# Tuning a nanobody against RsfS

The target is the ribosomal silencing factor RsfS from Deferribacterales.

Target sequence: MAEDTLLKDIVQFLDDKKAEHIEIYKIAEKSSLADYLVIATANSNTHANSLADFILHELKGKKIEPQGLDGYRVSKWICIDFGYILLNIMCEDERNYYNLESIWGGCTKIDASQFIEAPQKQN

Starting nanobody, numbered sequentially along the chain: QVQLVESGGGSAQPGGSLRLSCAVSGSKFFLINMGWFRQAPGKQRELVARIENSDDSTNYADSVKGRFTISRDNGWNTVYLQSNSLKPEDSAVYYCNVNALVISERERYDYWGQGTQVTVSS

Structure prediction before any mutation:
């Protein structure tokens, strides 16, 4: 598949920096916001901001800039708009409270592990 | 903020049909559901039909079941109410409603259109 270097990079960066419970929804058929919604859990405010910092820094090196950034350093839910990918980094309590998964539960869920390369992984 | 514009209202004969449309625009938000309410003179605003974004499940007022159909386009830019077998009792101002989680505010809000008149002659 002409799958998507940006989606792969984002998911890999999240995993490299120990984000938990990474979920991906294909939302294009139900929303004009993005093609993919990515949700990941951070264990603290500091961790959430560090994840955002790392991802933004790495993608800037690839000449990819966000179209929007919301909640950075002021919220336990950071939303980064990369156009066709909407990345949500959330502390656990906020993730449970807003329950974004229930909003998108009818959409196809993509297994995030297919985008993660570890020393023992083939892809 | 979310903005809603209704269209498609007007006059109809009993037994006729109208198709209402509601165009949704505005700031970035997650749509939770969309629907139609109506208000006749001297009456309270009442739910007519609602569709849930998550699973496309629908809910209709008993008075319109089998006659009205709610639907949406891909991407939730437009929601429709196909209103068939119209009766004089269906005469009302019809309002589009959207419940949305507004990302910048981290809150759920109900948004309402300005309304479109449907008149079914007796």

All structures and outcomes here are computed predictions, with no binding measurements behind them.

## CDR3 and the neighbouring loops

The first design is Arg108→Trp in the binder's CDR3, where arginine only grazes target Tyr98 and Ile103. The substitution is predicted to strengthen binding, so this design becomes the parent, on which further substitutions are made. Tryptophan lies against target Tyr97 and Tyr98, whose rings probably suit a broad aromatic face better than a flexible, charged chain.

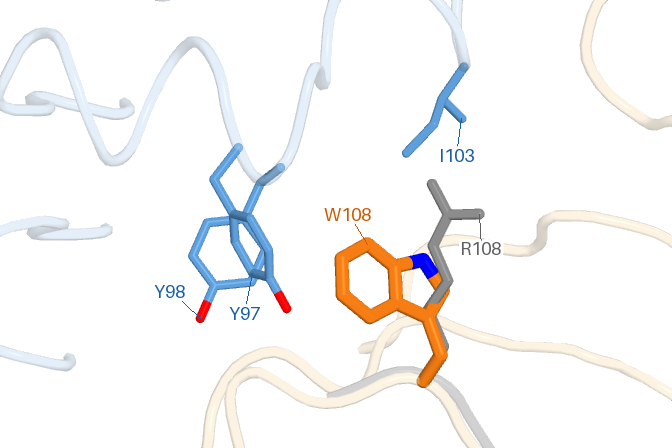
Arg108→Trp, with the old side chain in gray, the new one in orange and target Tyr97, Tyr98 and Ile103 in blue. Throughout, dashed lines are the polar contacts of just the one model drawn; a bond that most other predictions lack is treated as absent in the text.

Leu101→Met changes a CDR3 residue resting on target Trp77 and Tyr98. It underperforms in silico and is dropped. Methionine reaches both rings, but binder Arg106 loses its salt bridge to target Asp70 and its packing against Tyr98. Leucine may help hold its neighbours in place.

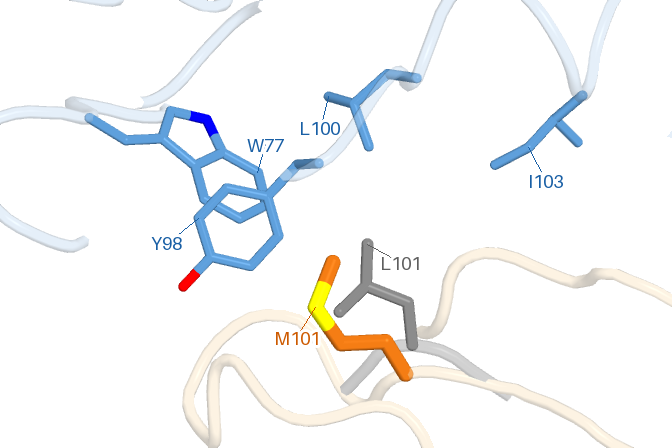
Leu101→Met beside target Trp77, Tyr98, Leu100 and Ile103.

In CDR1, Phe29→Gln replaces a ring that just brushes target Leu33. Predicted binding is about the same, and the parent stays. Glutamine makes equally little contact, suggesting that the ring adds little.

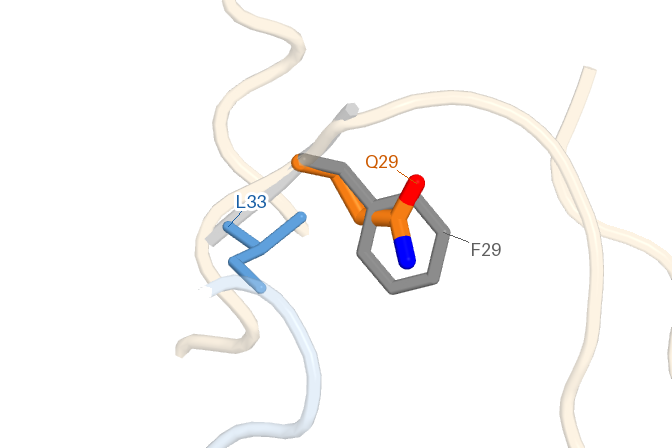
Phe29→Gln near target Leu33.

Trp108→Ile swaps out the ring lying on target Tyr97 and Tyr98. This design is predicted to bind worse, so tryptophan remains. Isoleucine finds no lasting contact: the position seems to need reach and a flat surface as well as hydrophobicity.

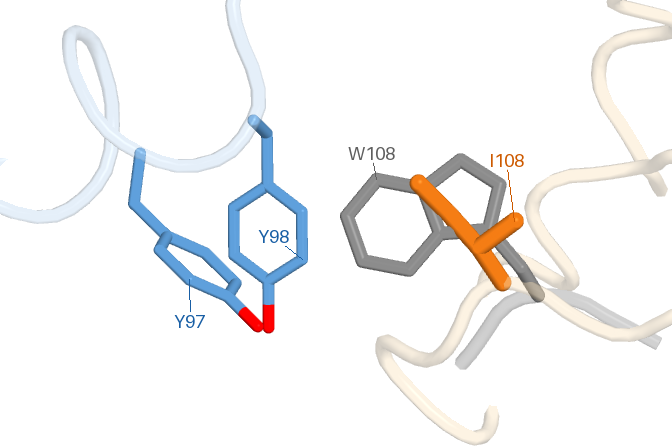
Trp108→Ile beside target Tyr97 and Tyr98.

Ser54→Asn alters a CDR2 residue that touches target Ile103 and shares a backbone hydrogen bond with Gly106. The prediction hardly moves, and serine is kept. Asparagine preserves both interactions, which makes sense for a bond that uses no side-chain atoms.

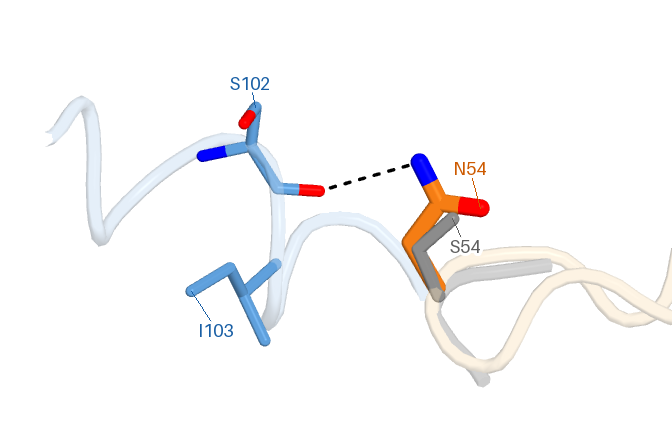
Ser54→Asn near target Ser102 and Ile103.

## CDR1 and the surface around target Ile103

Leu31→Phe enlarges a side chain in only marginal contact with target Ile103. It ties with the parent in silico and is not adopted. The ring engages the target no more than leucine does.

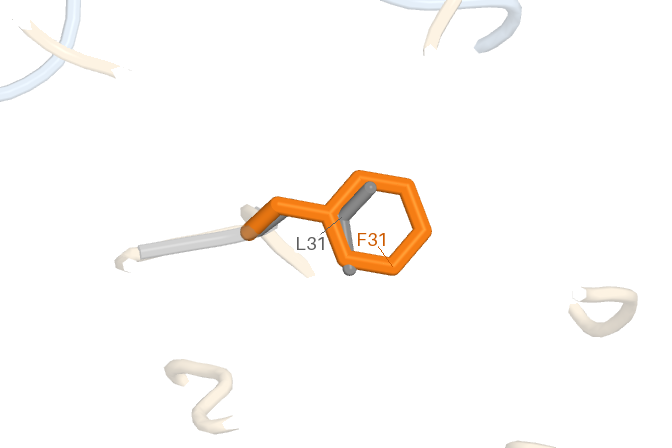
Leu31→Phe, with no target residue close enough to draw.

Next door, Ile32→Arg puts a charge where isoleucine packs against target Ile103. This is predicted to destabilize the complex, and the parent stands. Arginine has no steady partner, and binder Trp108 shifts from the two target tyrosines to target Ile103. A long cation is probably a poor match for this nonpolar spot.

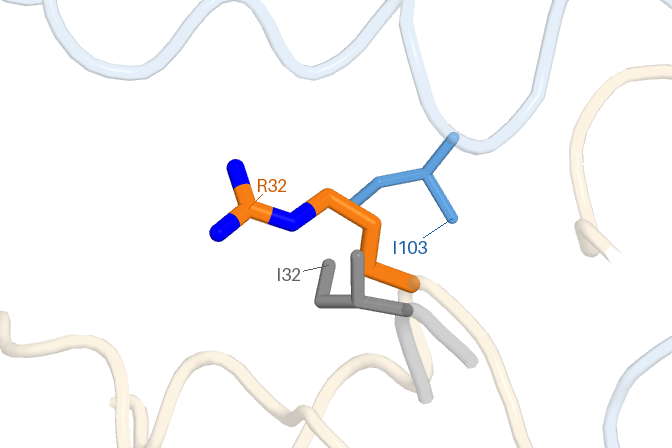
Ile32→Arg beside target Ile103.

Phe30→Lys changes a residue nestled among target Leu33, Leu37, Trp77, Leu86, Leu100, Ile103 and Trp104. The design is predicted to bind far worse and is discarded. It cannot be placed reliably on the target, so its contacts are unknown, but the cost of burying a charge in a hydrophobic pocket is the likely cause.

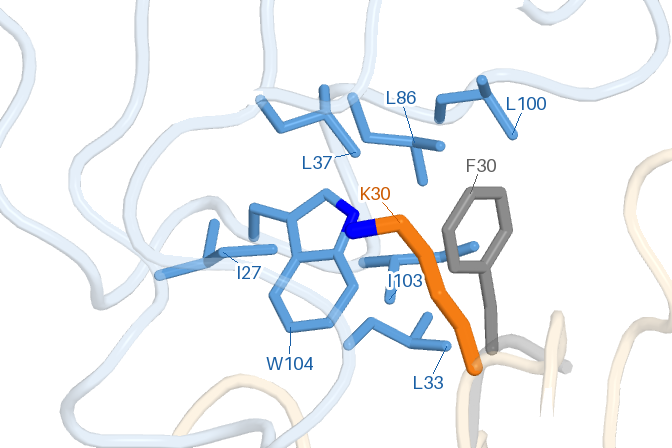
Phe30→Lys laid onto the parent's pose, among target residues including Leu33, Leu100, Ile103 and Trp104.

Phe30→Met replaces the same pocket-filling ring with a flexible, nonpolar chain. It outperforms the parent in silico and is carried forward. Methionine keeps target Leu33, Leu100, Ile103 and Trp104 but gives up Leu37, Trp77 and Leu86. The contacts alone don't explain the gain, though methionine may fit with less strain.

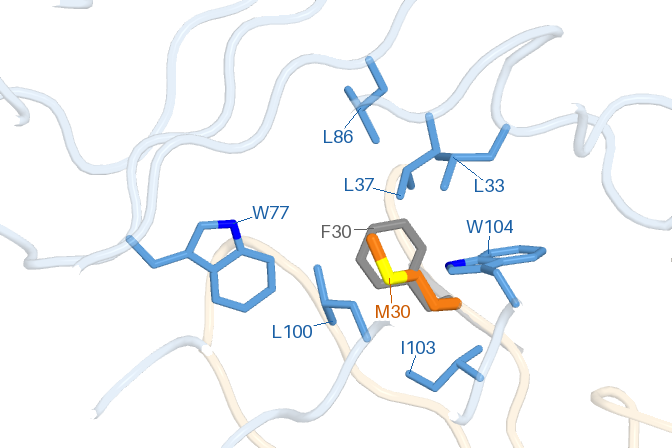
Phe30→Met among target Leu33, Leu37, Trp77, Leu86, Leu100, Ile103 and Trp104.

## CDR3 at target Asp70, and position 54 in CDR2

Arg106→Leu changes a CDR3 residue that forms a salt bridge with target Asp70, hydrogen-bonds to Ser75 and the backbones of Asp70 and Trp77, and packs against Ser75, Trp77 and Tyr98. The substitution is predicted to weaken binding and is left out. Leucine touches Asp70 and Trp77 and retains a hydrogen bond from its own backbone to Tyr98. Binder Glu107 also picks up target Tyr98, apparently without making up for arginine's polar network.

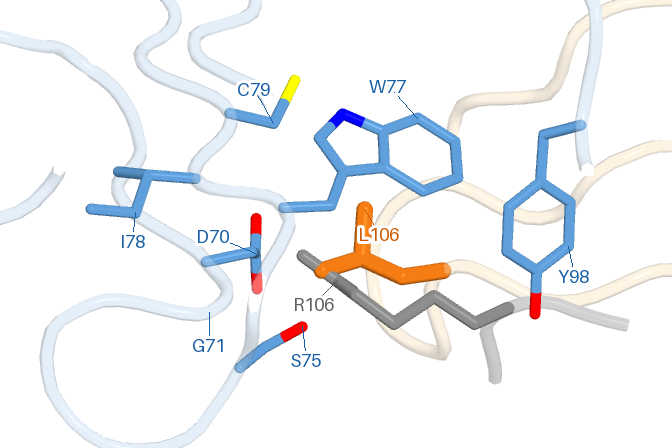
Arg106→Leu near target Asp70, Ser75, Trp77 and Tyr98.

Ser54→Arg lengthens a residue that, in this parent, simply rests against target Ile103. There is no clear change in predicted binding, so serine stays. Arginine hydrogen-bonds to the backbone of target Glu101, touches Ser102 and bonds to Lys30 through its own backbone. This looks like an even exchange of contacts.

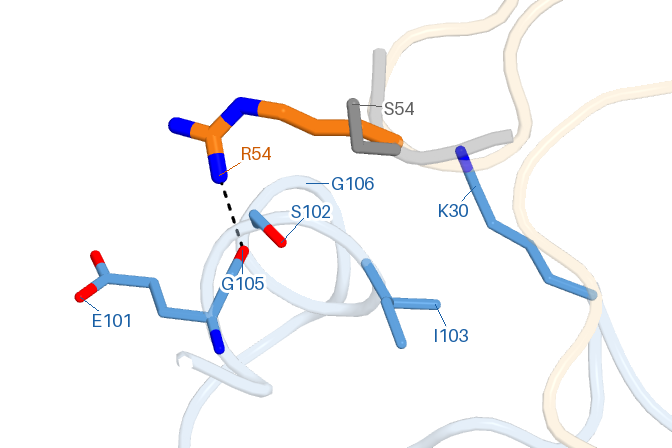
Ser54→Arg near target Lys30, Glu101, Ser102 and Ile103.

Arg106→Asn puts a short, neutral amide into the network with target Asp70, Ser75 and Trp77. It underperforms by a wide margin in silico and is rejected. Only the Trp77 packing and the backbone bond to target Tyr98 survive. Polarity seems insufficient without arginine's length and charge.

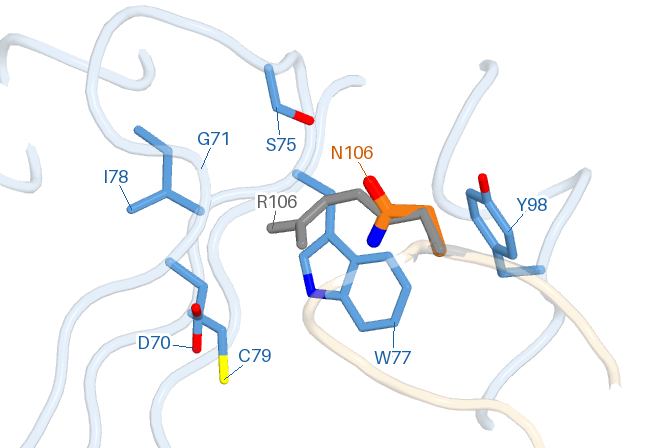
Arg106→Asn near target Asp70, Ser75, Trp77 and Tyr98.

Arg106→Pro exchanges that same bonding side chain for a rigid ring. The design is predicted to bind worse, leaving arginine in place. Proline sits against target Trp77 and Tyr98 and keeps the backbone bond, while binder Lys28 switches its salt bridge from target Asp81 to Asp70. Nonpolar packing may be why proline and leucine cost less than asparagine.

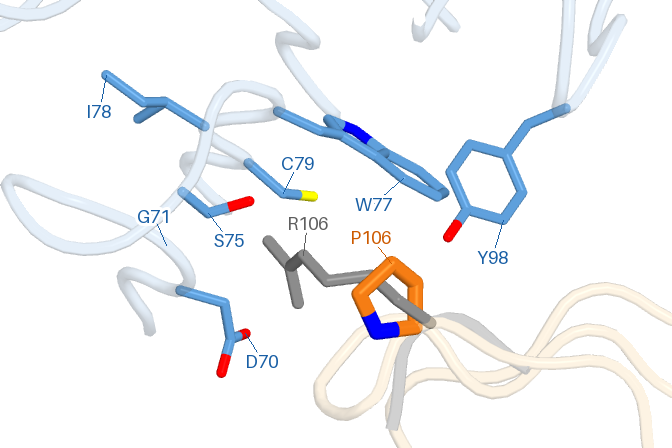
Arg106→Pro near target Asp70, Ser75, Trp77 and Tyr98.

## Along target Ile103 to Gly106

Leu31→Asp brings an acid to the CDR1 position that skims target Ile103. It is predicted to destabilize the complex and is not kept. Aspartate actually makes more contact with that isoleucine, but holding a carboxylate against a nonpolar group probably costs it favorable interactions with water.

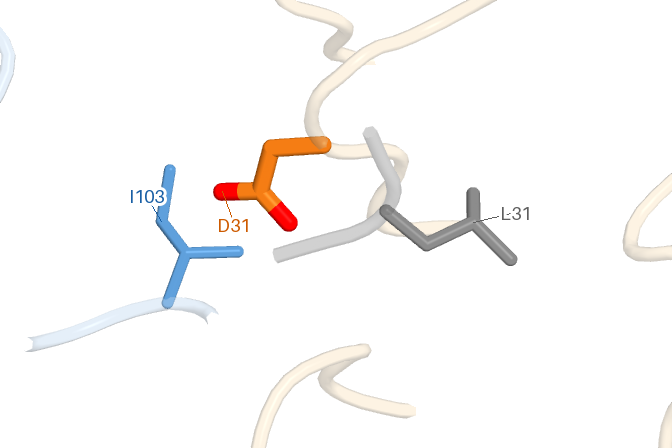
Leu31→Asp beside target Ile103.

Asp55→Trp replaces a CDR2 residue with no persistent target contact. This design is predicted to bind better and becomes the parent. Tryptophan lies over target Gly105 and Gly106, with a backbone-to-backbone hydrogen bond to Gly105. Binder Asn53 gains packing against target Ile103 and Trp104, and binder Ser54 bonds to the backbone of target Ser102. Glycines leave the main chain exposed, which plausibly gives the ring a shelf and settles the whole loop.

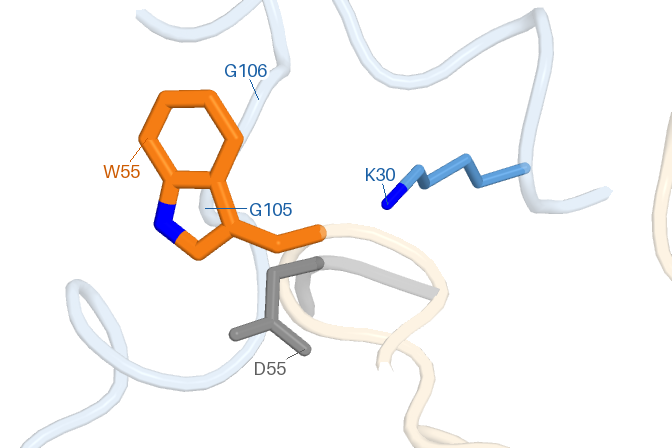
Asp55→Trp near target Lys30, Gly105 and Gly106.

## CDR3 against the target's strands, and the edge of CDR1

Ser104→Lys adds a positive charge where serine lightly touches target Asp70. Predicted binding is essentially unchanged, and the parent is retained. Lysine hardly engages Asp70 either, and binder Arg106 loses its salt bridge there. Placing opposite charges near each other does not guarantee a pair.

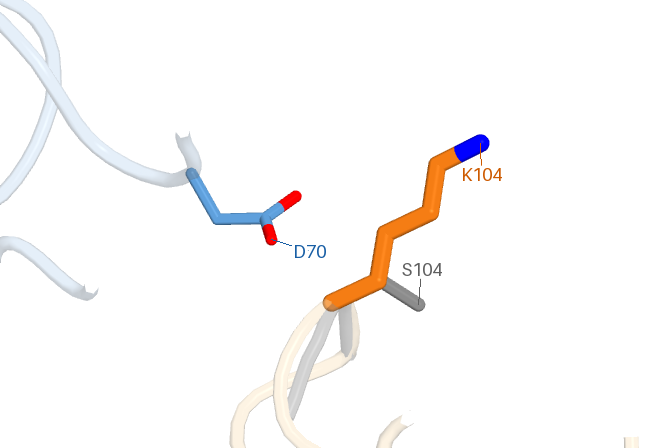
Ser104→Lys near target Asp70.

In CDR1, Leu31→Ile moves the branch point of a side chain that only grazes target Ile103. The design performs about as well as the parent in silico, and leucine is kept. Isoleucine makes the same glancing contact, so the exact shape of a nonpolar residue seems to matter little here.

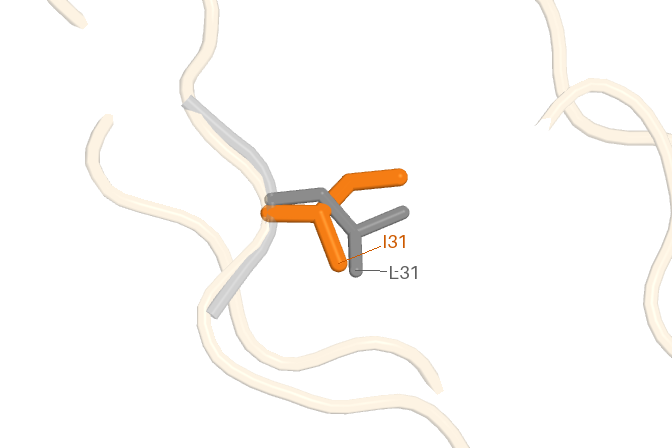
Leu31→Ile, with no target residue near enough to be shown.

In the binder's CDR3, Ile103→Phe enlarges a residue tucked against target Leu33, Trp77 and Cys79. The substitution is predicted to weaken binding, so isoleucine stays. The ring trades Cys79 for target Leu86, and binder Lys28 loses its salt bridge to target Asp81, perhaps because the extra bulk crowds it.

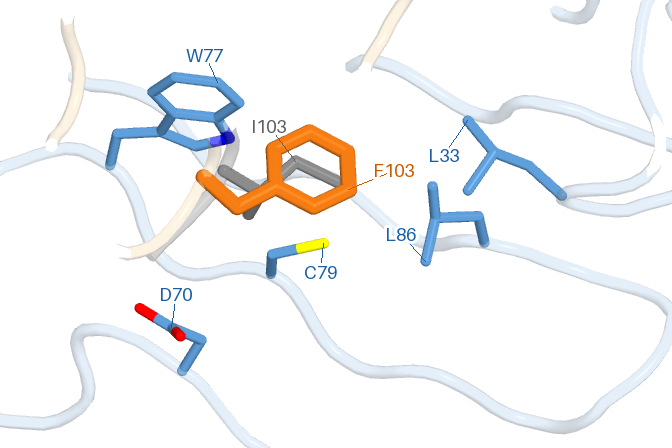
Binder Ile103→Phe among target Leu33, Asp70, Trp77, Cys79 and Leu86.

## The whole interface

The best design is Phe30→Met + Asp55→Trp + Arg108→Trp. It is predicted to bind far better than the starting nanobody, and its interface is modelled with confidence.

Final sequence: QVQLVESGGGSAQPGGSLRLSCAVSGSKFMLINMGWFRQAPGKQRELVARIENSWDSTNYADSVKGRFTISRDNGWNTVYLQSNSLKPEDSAVYYCNVNALVISEREWYDYWGQGTQVTVSS

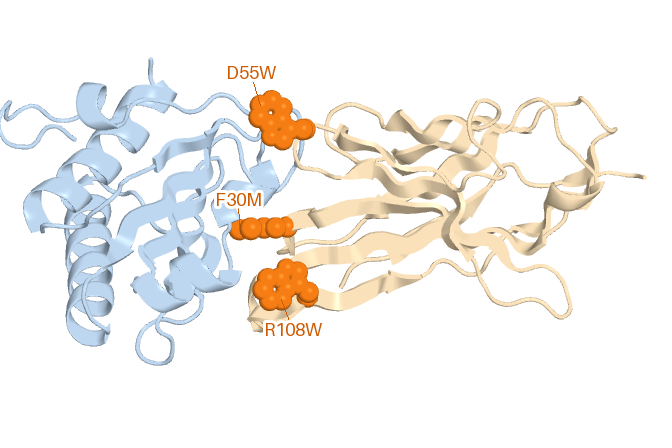
The final complex, with the target in pale blue, the binder in pale orange and binder Met30, Trp55 and Trp108 as orange spheres.

The predictions favor a hydrophobic centre. Binder position 30 needs a nonpolar side chain for the pocket formed by target Leu33, Leu100, Ile103 and Trp104, with methionine ahead of phenylalanine. Around it, the binder's branched Ile32, Leu101 and Ile103 each do better than the one alternative tried. Tryptophan is favored at two previously underused binder positions: 108, against target Tyr97 and Tyr98, and 55, over target Gly105 and Gly106.

The polar anchor is binder Arg106, which ties together target Asp70, Ser75 and Trp77. Salt bridges from binder Lys28 to target Asp81 and from binder Asp56 to target Lys30 are also present, although no design tests them directly.

The predictions argue against lysine at binder position 30 and asparagine at 106 above all. They also disfavor the other replacements of Arg106, an acid at 31, arginine at 32, methionine at 101, extra bulk at 103 and a smaller aliphatic residue at 108. The substitutions tried at 29, 54 and 104 make little difference, as do nonpolar swaps at 31.